Minibinder design against an arthropod POPDC1-3 domain-containing protein

The target is a POPDC1-3 domain-containing protein from an arthropod, and the sequence used may be a single domain of it. The site is a mostly helical surface that includes target residues Gln118 to Leu143 and the nearby loop around Lys14.

Target sequence: MGTQVYKSLFQPLKVSRHQFKRVINCMKLIRYVKFQEIYAQEKITRVDSLSLVLSGRLVISQNGRALHIVSQHQFLDSPEWFGVSTDEFFQVSATAIEDSRVLIWHRDKLKLTIMGDQFLQAVFDHILGRDVVKKLMQVNESLSGMGNGHCIANLSDESETKPLLVVKKGEESGSITAIINRQLQGRKLHP

The starting binder has 64 residues in three helices and meets the target mainly through helix 2.

Starting binder: NNEEQLKGLSPEQRKMLRELKKANPKMMKAARKVAIVLEKAAKEGKPPDQDEAKDGNEVLKEFQ

All structures and effects on binding here are computed from a model of the interface, not measured. Each mutant is built on, and compared with, the best design so far, called the template. Substitutions are always in the binder.

1. Leu17Val + Ala42Val + Lys46Val. In helix 2, Leu17 rests on target Gln118 and Phe119, and the Ala42 backbone hydrogen-bonds to target Gln62. Loop residue Lys46 has no steady partner. Predicted binding verdict: much worsened. Val42 adds target Leu67, but Val17 no longer reaches Gln118, and binder Asn24 loses its hydrogen bonds. Shortening Leu17 may loosen this end of the helix.

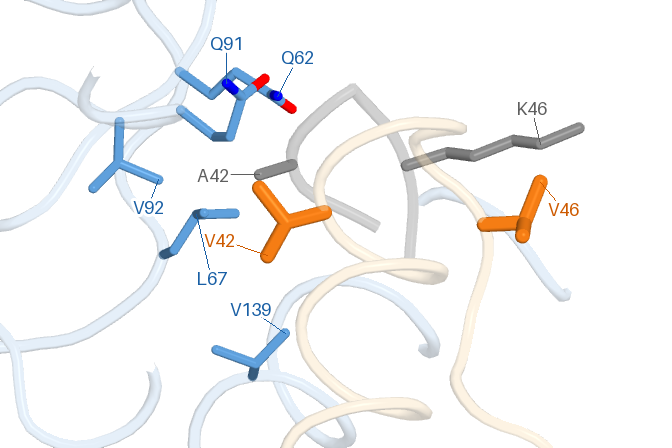
Ala42Val and Lys46Val near target Gln62 and Leu67, with old side chains gray, new ones orange and target residues blue. Dashes in these pictures mark polar contacts in a single prediction; some don't hold up in repeat predictions, and the text doesn't count them.

2. Leu20Phe + Lys21Glu + Asn24Ser. These helix 2 residues lie together: Leu20 against target Ala122, Val123 and His126, Lys21 hydrogen-bonded to Gln118, and Asn24 to His126 and the Ala122 backbone. Relative to the template, the mutant is predicted to be a far poorer binder. The model cannot place it reliably, so there are no new contacts to interpret.

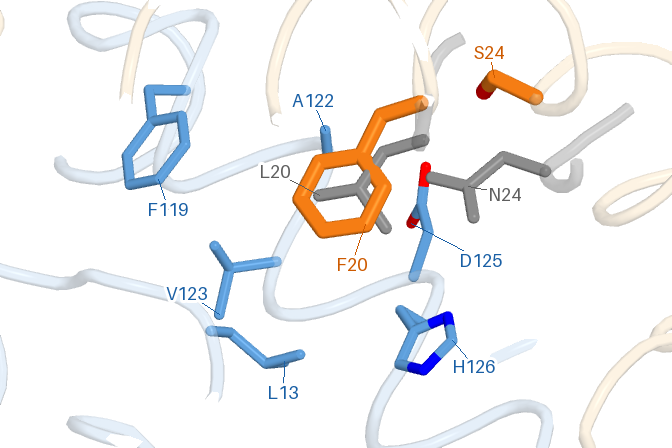
Leu20Phe and Asn24Ser with target Ala122, Val123 and His126.

3. Leu9Asp + Glu39Ser + Ala42Leu. Loop residue Leu9 touches target Phe119, while Glu39 touches target Ser85 and Ala42 bonds to Gln62. So edited, the binder is expected to bind less strongly. Ser39 hydrogen-bonds to target Gln91 and Leu42 gains hydrophobic contacts, but Asp9 leaves Phe119. A carboxylate is a poor partner for an aromatic face, which may outweigh those gains.

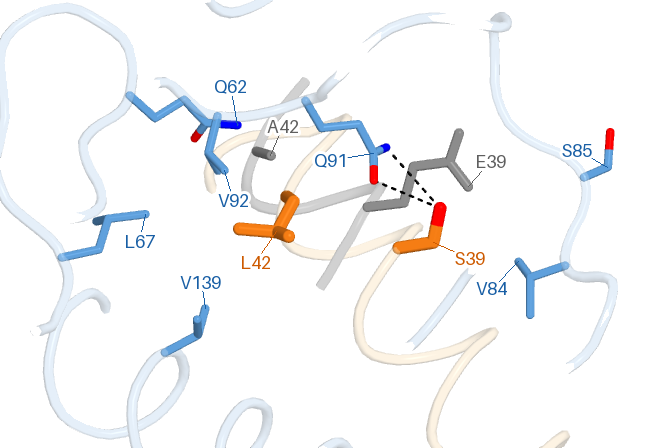
Ala42Leu and Glu39Ser with target Gln62, Gln91, Val92 and Val139.

4. Leu9Phe + Ala30Leu + Lys43Pro. Leu9 sits on target Phe119; in helix 2, Ala30 grazes target Val133 and Lys43 touches Gln91. Computed binding verdict: steady, and the template stays. Phe9 keeps the Phe119 contact, Leu30 settles on Val133, and Pro43 has no lasting partner. Position 9 seems to tolerate another hydrophobic residue, though gains and losses could be cancelling.

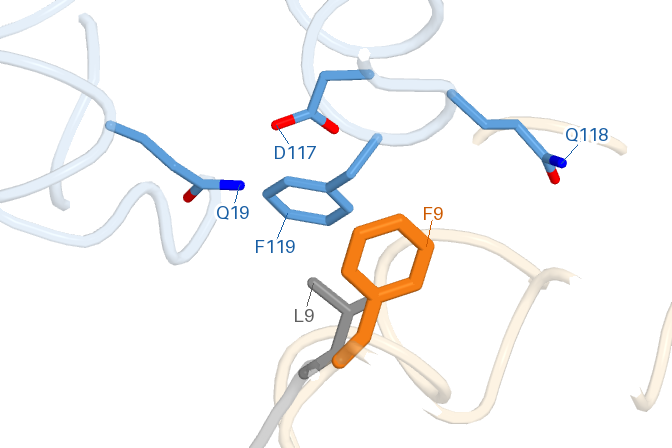
Leu9Phe with target Gln118 and Phe119.

5. Met28Leu + Ala35Ser + Glu39His. Along helix 2, Met28 touches target Phe82 and Asp125, Ala35 touches Pro79, and Glu39 touches Ser85. The model makes this a far better binder than the template, and all three substitutions carry forward. The new side chains do little directly: Leu28 keeps Phe82, while Ser35 and His39 only brush the target. The binder shifts, however, bringing its Asn24 onto target Asp125, Met27 onto Val133 and Leu38 onto Asn140. The gain may come from this reseating, and no single substitution can be credited.

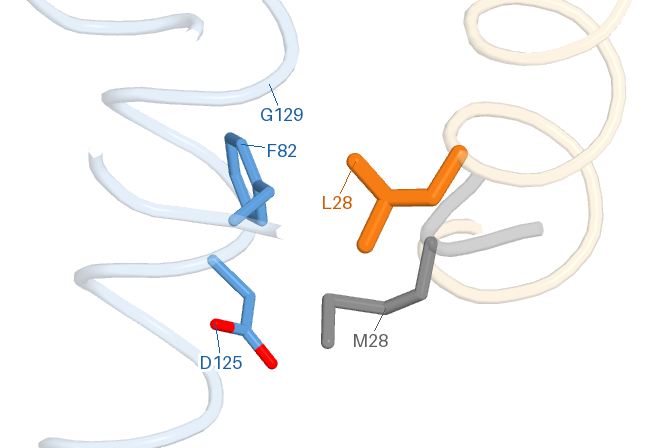
Met28Leu with target Phe82, Asp125 and Gly129.

6. Lys15Glu + Ala41Ser + Glu52Lys. Lys15 in helix 2 and Glu52 in helix 3 have no steady target contact, and Ala41 just reaches target Leu143. Binding is predicted to be much weaker. Ser41 hydrogen-bonds to target Gln62, but the binder moves, with Met27 leaving target Val133 and Leu38 leaving Leu136 and Asn140. Both reversed charges stay off the interface, so contacts do not explain any part they play.

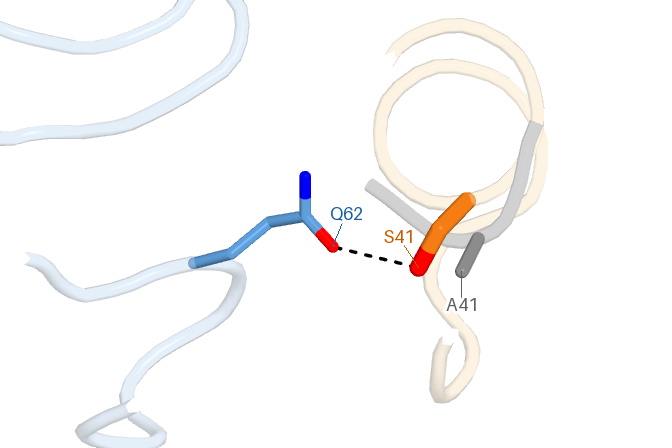
Ala41Ser with target Gln62, the old binder overlaid on the new pose.

7. Met16Gln + Leu20Phe + Asn24Ala. Met16 lies on target Leu13, Lys14 and Phe119, Leu20 on Ala122, Val123 and His126, and Asn24 bonds to Ala122 and His126. Modelled binding verdict: much worsened. Phe20 keeps its partners and takes Leu13, which Gln16 gives up. Ala24 cannot form side-chain hydrogen bonds and loses contact, and binder Met27 is displaced. The missing amide and the bulkier ring are both plausible causes.

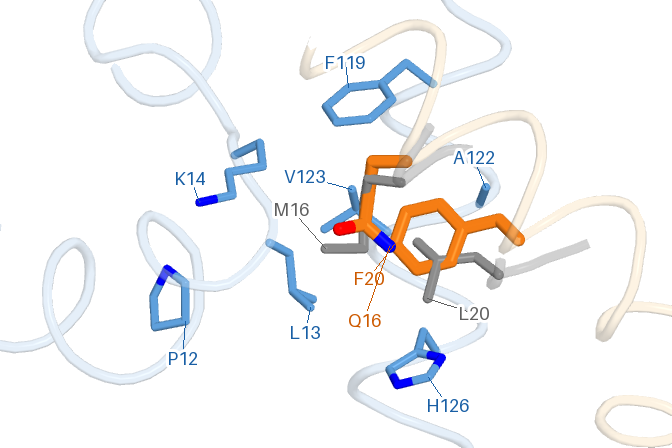
Leu20Phe and Met16Gln with target Leu13, Lys14, Phe119 and His126.

8. Arg32Phe + Gln50Asn + Leu60Val. Arg32 in helix 2 has no steady partner. In helix 3, Gln50 hydrogen-bonds to target Asn140, and Leu60 covers Val133, Leu136 and Met137. Against the template, this is a far poorer binder in the prediction. Phe32 finds target Phe82 as the pose shifts, but Asn50 loses the hydrogen bond and Val60 retains only Met137. Each is a carbon shorter than before and probably lacks the reach.

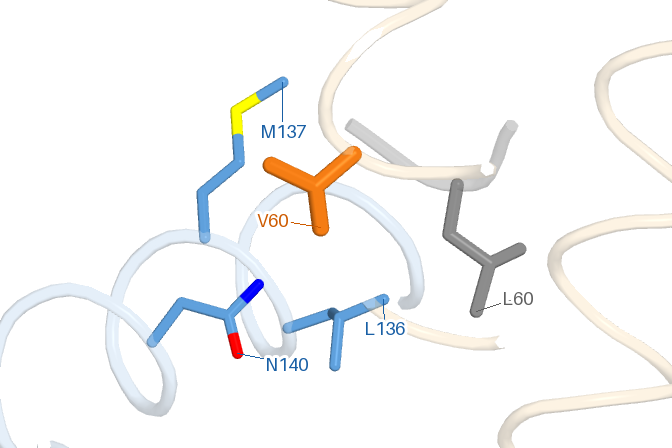
Leu60Val with target Leu136, Met137 and Asn140, the old binder overlaid on the new pose.

9. Glu12Ala + Ala41Leu + Leu60Met. At opposite ends of helix 2, Glu12 and Ala41 lightly touch target Lys14 and Leu143, respectively; Leu60 covers Val133, Leu136 and Met137. The mutant is expected to bind much less strongly. Ala12 touches Lys14 but cannot pair with its charge, Leu41 reaches target Leu67, and Met60 drops Leu136. Binder Met27 again leaves Val133, so the added bulk at 41 may be bought at the cost of a poorer seat.

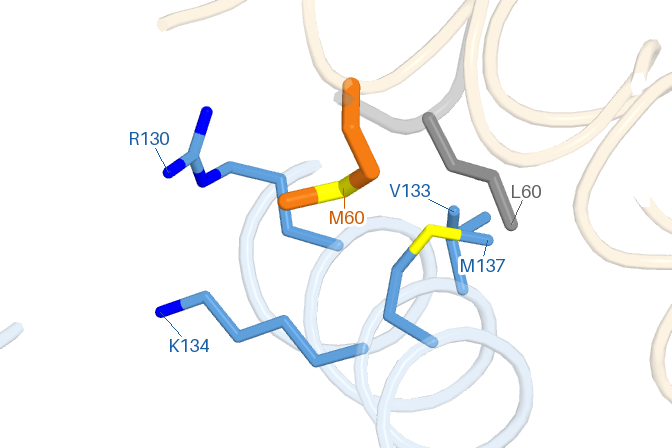
Leu60Met with target Val133 and Met137, the old binder overlaid on the new pose.

10. Leu20Tyr + Lys21Met + Leu38Lys. Leu20 lies against target Ala122, Val123 and His126, and Lys21 bonds to Gln118. Further along helix 2, Leu38 meets target Leu136, Val139 and Asn140. Predicted binding verdict: much worsened. No dependable pose emerges. The mutant enlarges one packed side chain, removes a hydrogen-bond donor and puts a charge at a largely hydrophobic patch, and any of these could be responsible.

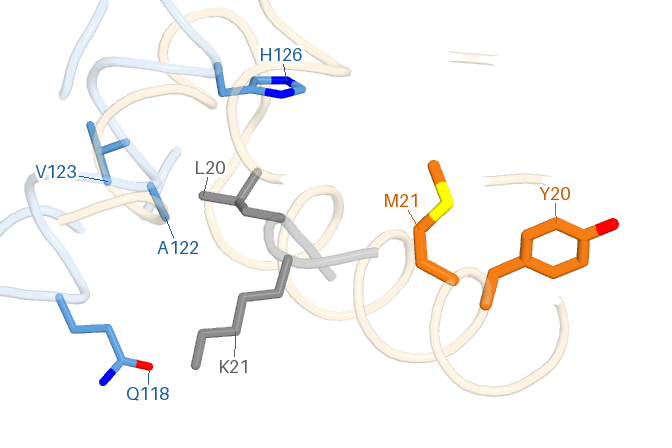
Leu20Tyr and Lys21Met with target Gln118, Ala122 and His126, the mutant overlaid on the earlier pose.

11. Lys21Ser + Leu28Ser + Ala31Tyr. Lys21 bonds to target Gln118, Leu28 touches Phe82, and Ala31, midway along helix 2, skims Val132 and Leu136. The result is predicted to be a far poorer binder than the template. Ser21 loses contact, Ser28 bonds to target Asp125, and Tyr31 lies on Phe82, Gly129 and Val133. Binder Asn24 loses both hydrogen bonds as the pose shifts, perhaps because the ring wedges the helices apart.

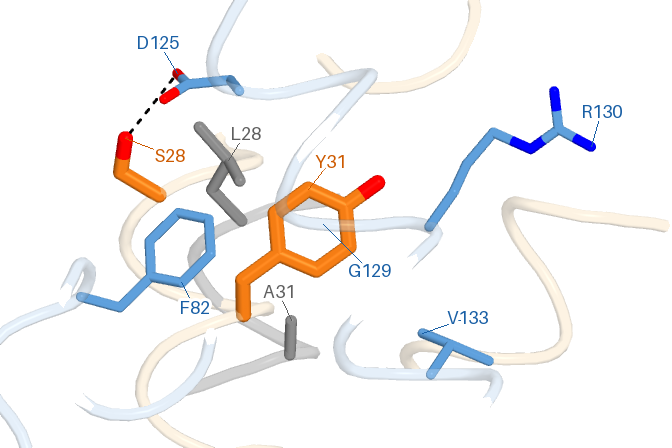
Ala31Tyr and Leu28Ser with target Phe82, Asp125 and Val133, the old binder overlaid on the new pose.

12. Ala31Asp + Ala42Arg + Phe63Trp. Ala31 skims target Val132 and Leu136, Ala42 now touches Leu143, and the Phe63 backbone in helix 3 bonds to Arg130. With these substitutions, modelled binding is much weaker. Asp31 sits against Val132, Arg42 meets target Gln62 and Val92, and Trp63 only grazes Val133. A charge beside valine is probably costly; together with Tyr31, this suggests that position 31 suits a small nonpolar residue.

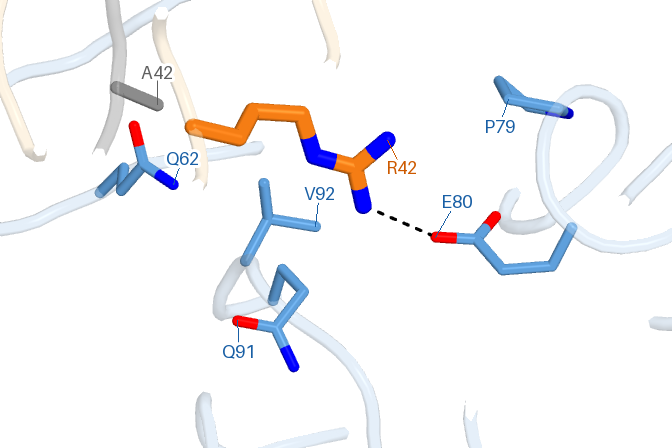
Ala42Arg with target Gln62 and Val92, the old binder overlaid on the new pose.

13. Leu9Glu + Met27Val + Lys46Glu. Leu9 touches target Phe119, Met27 in helix 2 spans His126, Gly129, Arg130 and Val133, and Lys46 brushes Met146. Computed binding verdict: much worsened. Neither glutamate finds a steady partner, and Val27 keeps only Gly129 and Arg130 in a shifted pose. Valine seems too short for methionine's role, while Glu9, like Asp9, abandons Phe119.

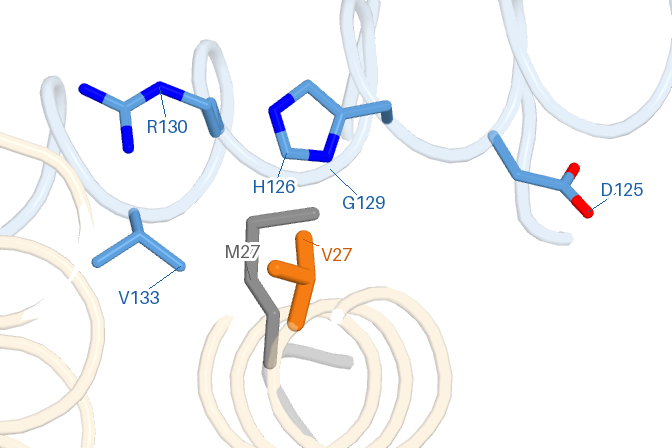
Met27Val with target His126, Gly129, Arg130 and Val133.

14. Gln13Asp + Leu20Tyr + Asn24Arg. Early in helix 2, Gln13 hydrogen-bonds to target Gln19 and the Lys14 backbone. Leu20 and Asn24 both engage target Ala122 and His126. Relative to the template, the prediction is a far poorer binder. Arg24 forms a salt bridge with target Asp125, but Asp13 hardly reaches Lys14, Tyr20 loses Val123, and binder Met16 loses its three partners. One new ion pair apparently cannot make up for this loosening.

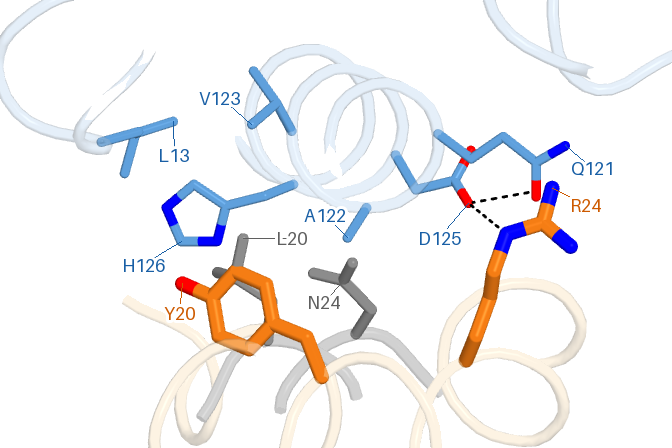
Leu20Tyr and Asn24Arg with target Gln121, Ala122, Asp125 and His126.

15. Ala53Met + Gly56Ala + Asn57Leu. In helix 3, Ala53 and Gly56 have no steady target contact, and Asn57 lightly touches target Met137 and Asn140. The edited binder is expected to bind more strongly and becomes the template. Leu57 packs against Met137, Met53 brushes Asn140, and Ala56 stays clear of the target. Leucine likely suits the methionine surface better than an amide does, and replacing glycine may steady the helix, but the contributions are not separated.

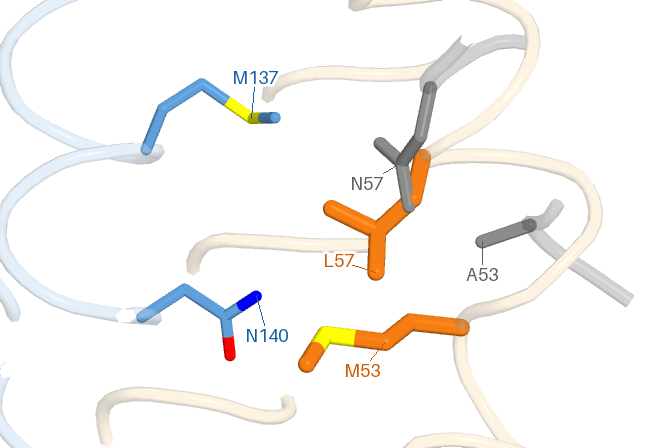
Asn57Leu and Ala53Met with target Met137 and Asn140.

16. Gln13Met + Met16Trp + His39Arg. Gln13 bonds to target Lys14 and Gln19, Met16 lies on Leu13, Lys14 and Phe119, and His39 now touches Asn181. Predicted binding verdict: much worsened. The binder adopts a different pose, with Met13 and Trp16 out of contact and Arg39 forming a salt bridge to target Glu80. Losing the hold near Lys14, the pull of the new charge, or both may drive the move.

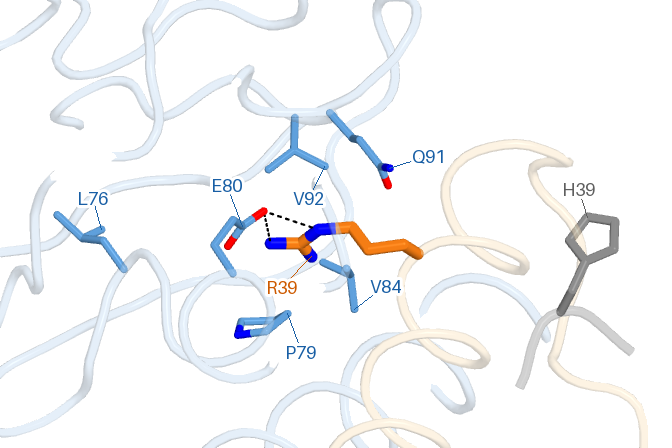
His39Arg with target Pro79, Glu80 and Gln91, the old binder overlaid on the new pose.

The best design is mutant 15, carrying Met28Leu + Ala35Ser + Glu39His + Ala53Met + Gly56Ala + Asn57Leu. It is predicted to bind far better than the starting binder, with a confidently modelled interface.

Final binder: NNEEQLKGLSPEQRKMLRELKKANPKMLKAARKVSIVLHKAAKEGKPPDQDEMKDALEVLKEFQ

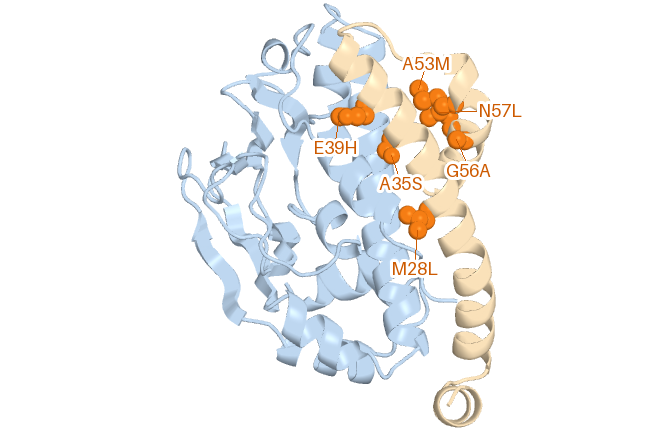
The final complex, target pale blue and binder pale orange, with side chains that differ from the start as orange spheres.

Because substitutions came in threes, preferences at single positions are inferences. The predictions favor hydrophobic side chains at binder positions 9, 16 and 17 around target Phe119, leucine at 20 against Ala122 and Val123, and a long methionine at 27 reaching Val133. They also favor leucine at 38 on target Leu136 and Val139, and at 57 and 60 on Met137. Among polar contacts, they favor binder Gln13 bonding to target Lys14 and Gln19, Lys21 to Gln118, Asn24 to Ala122 and His126, and Gln50 to Asn140, with Ser35 and His39 beside Asn181.

The changes to avoid, on these predictions, are acids at binder position 9, aromatic rings at 20, bulk or charge at 31, and shorter side chains at 17, 27, 50 and 60. New contacts around target Gln62, Leu67 and Glu80 repeatedly accompany weaker predicted binding, so the priority is to keep the binder seated along the target surface from Phe119 to Leu143.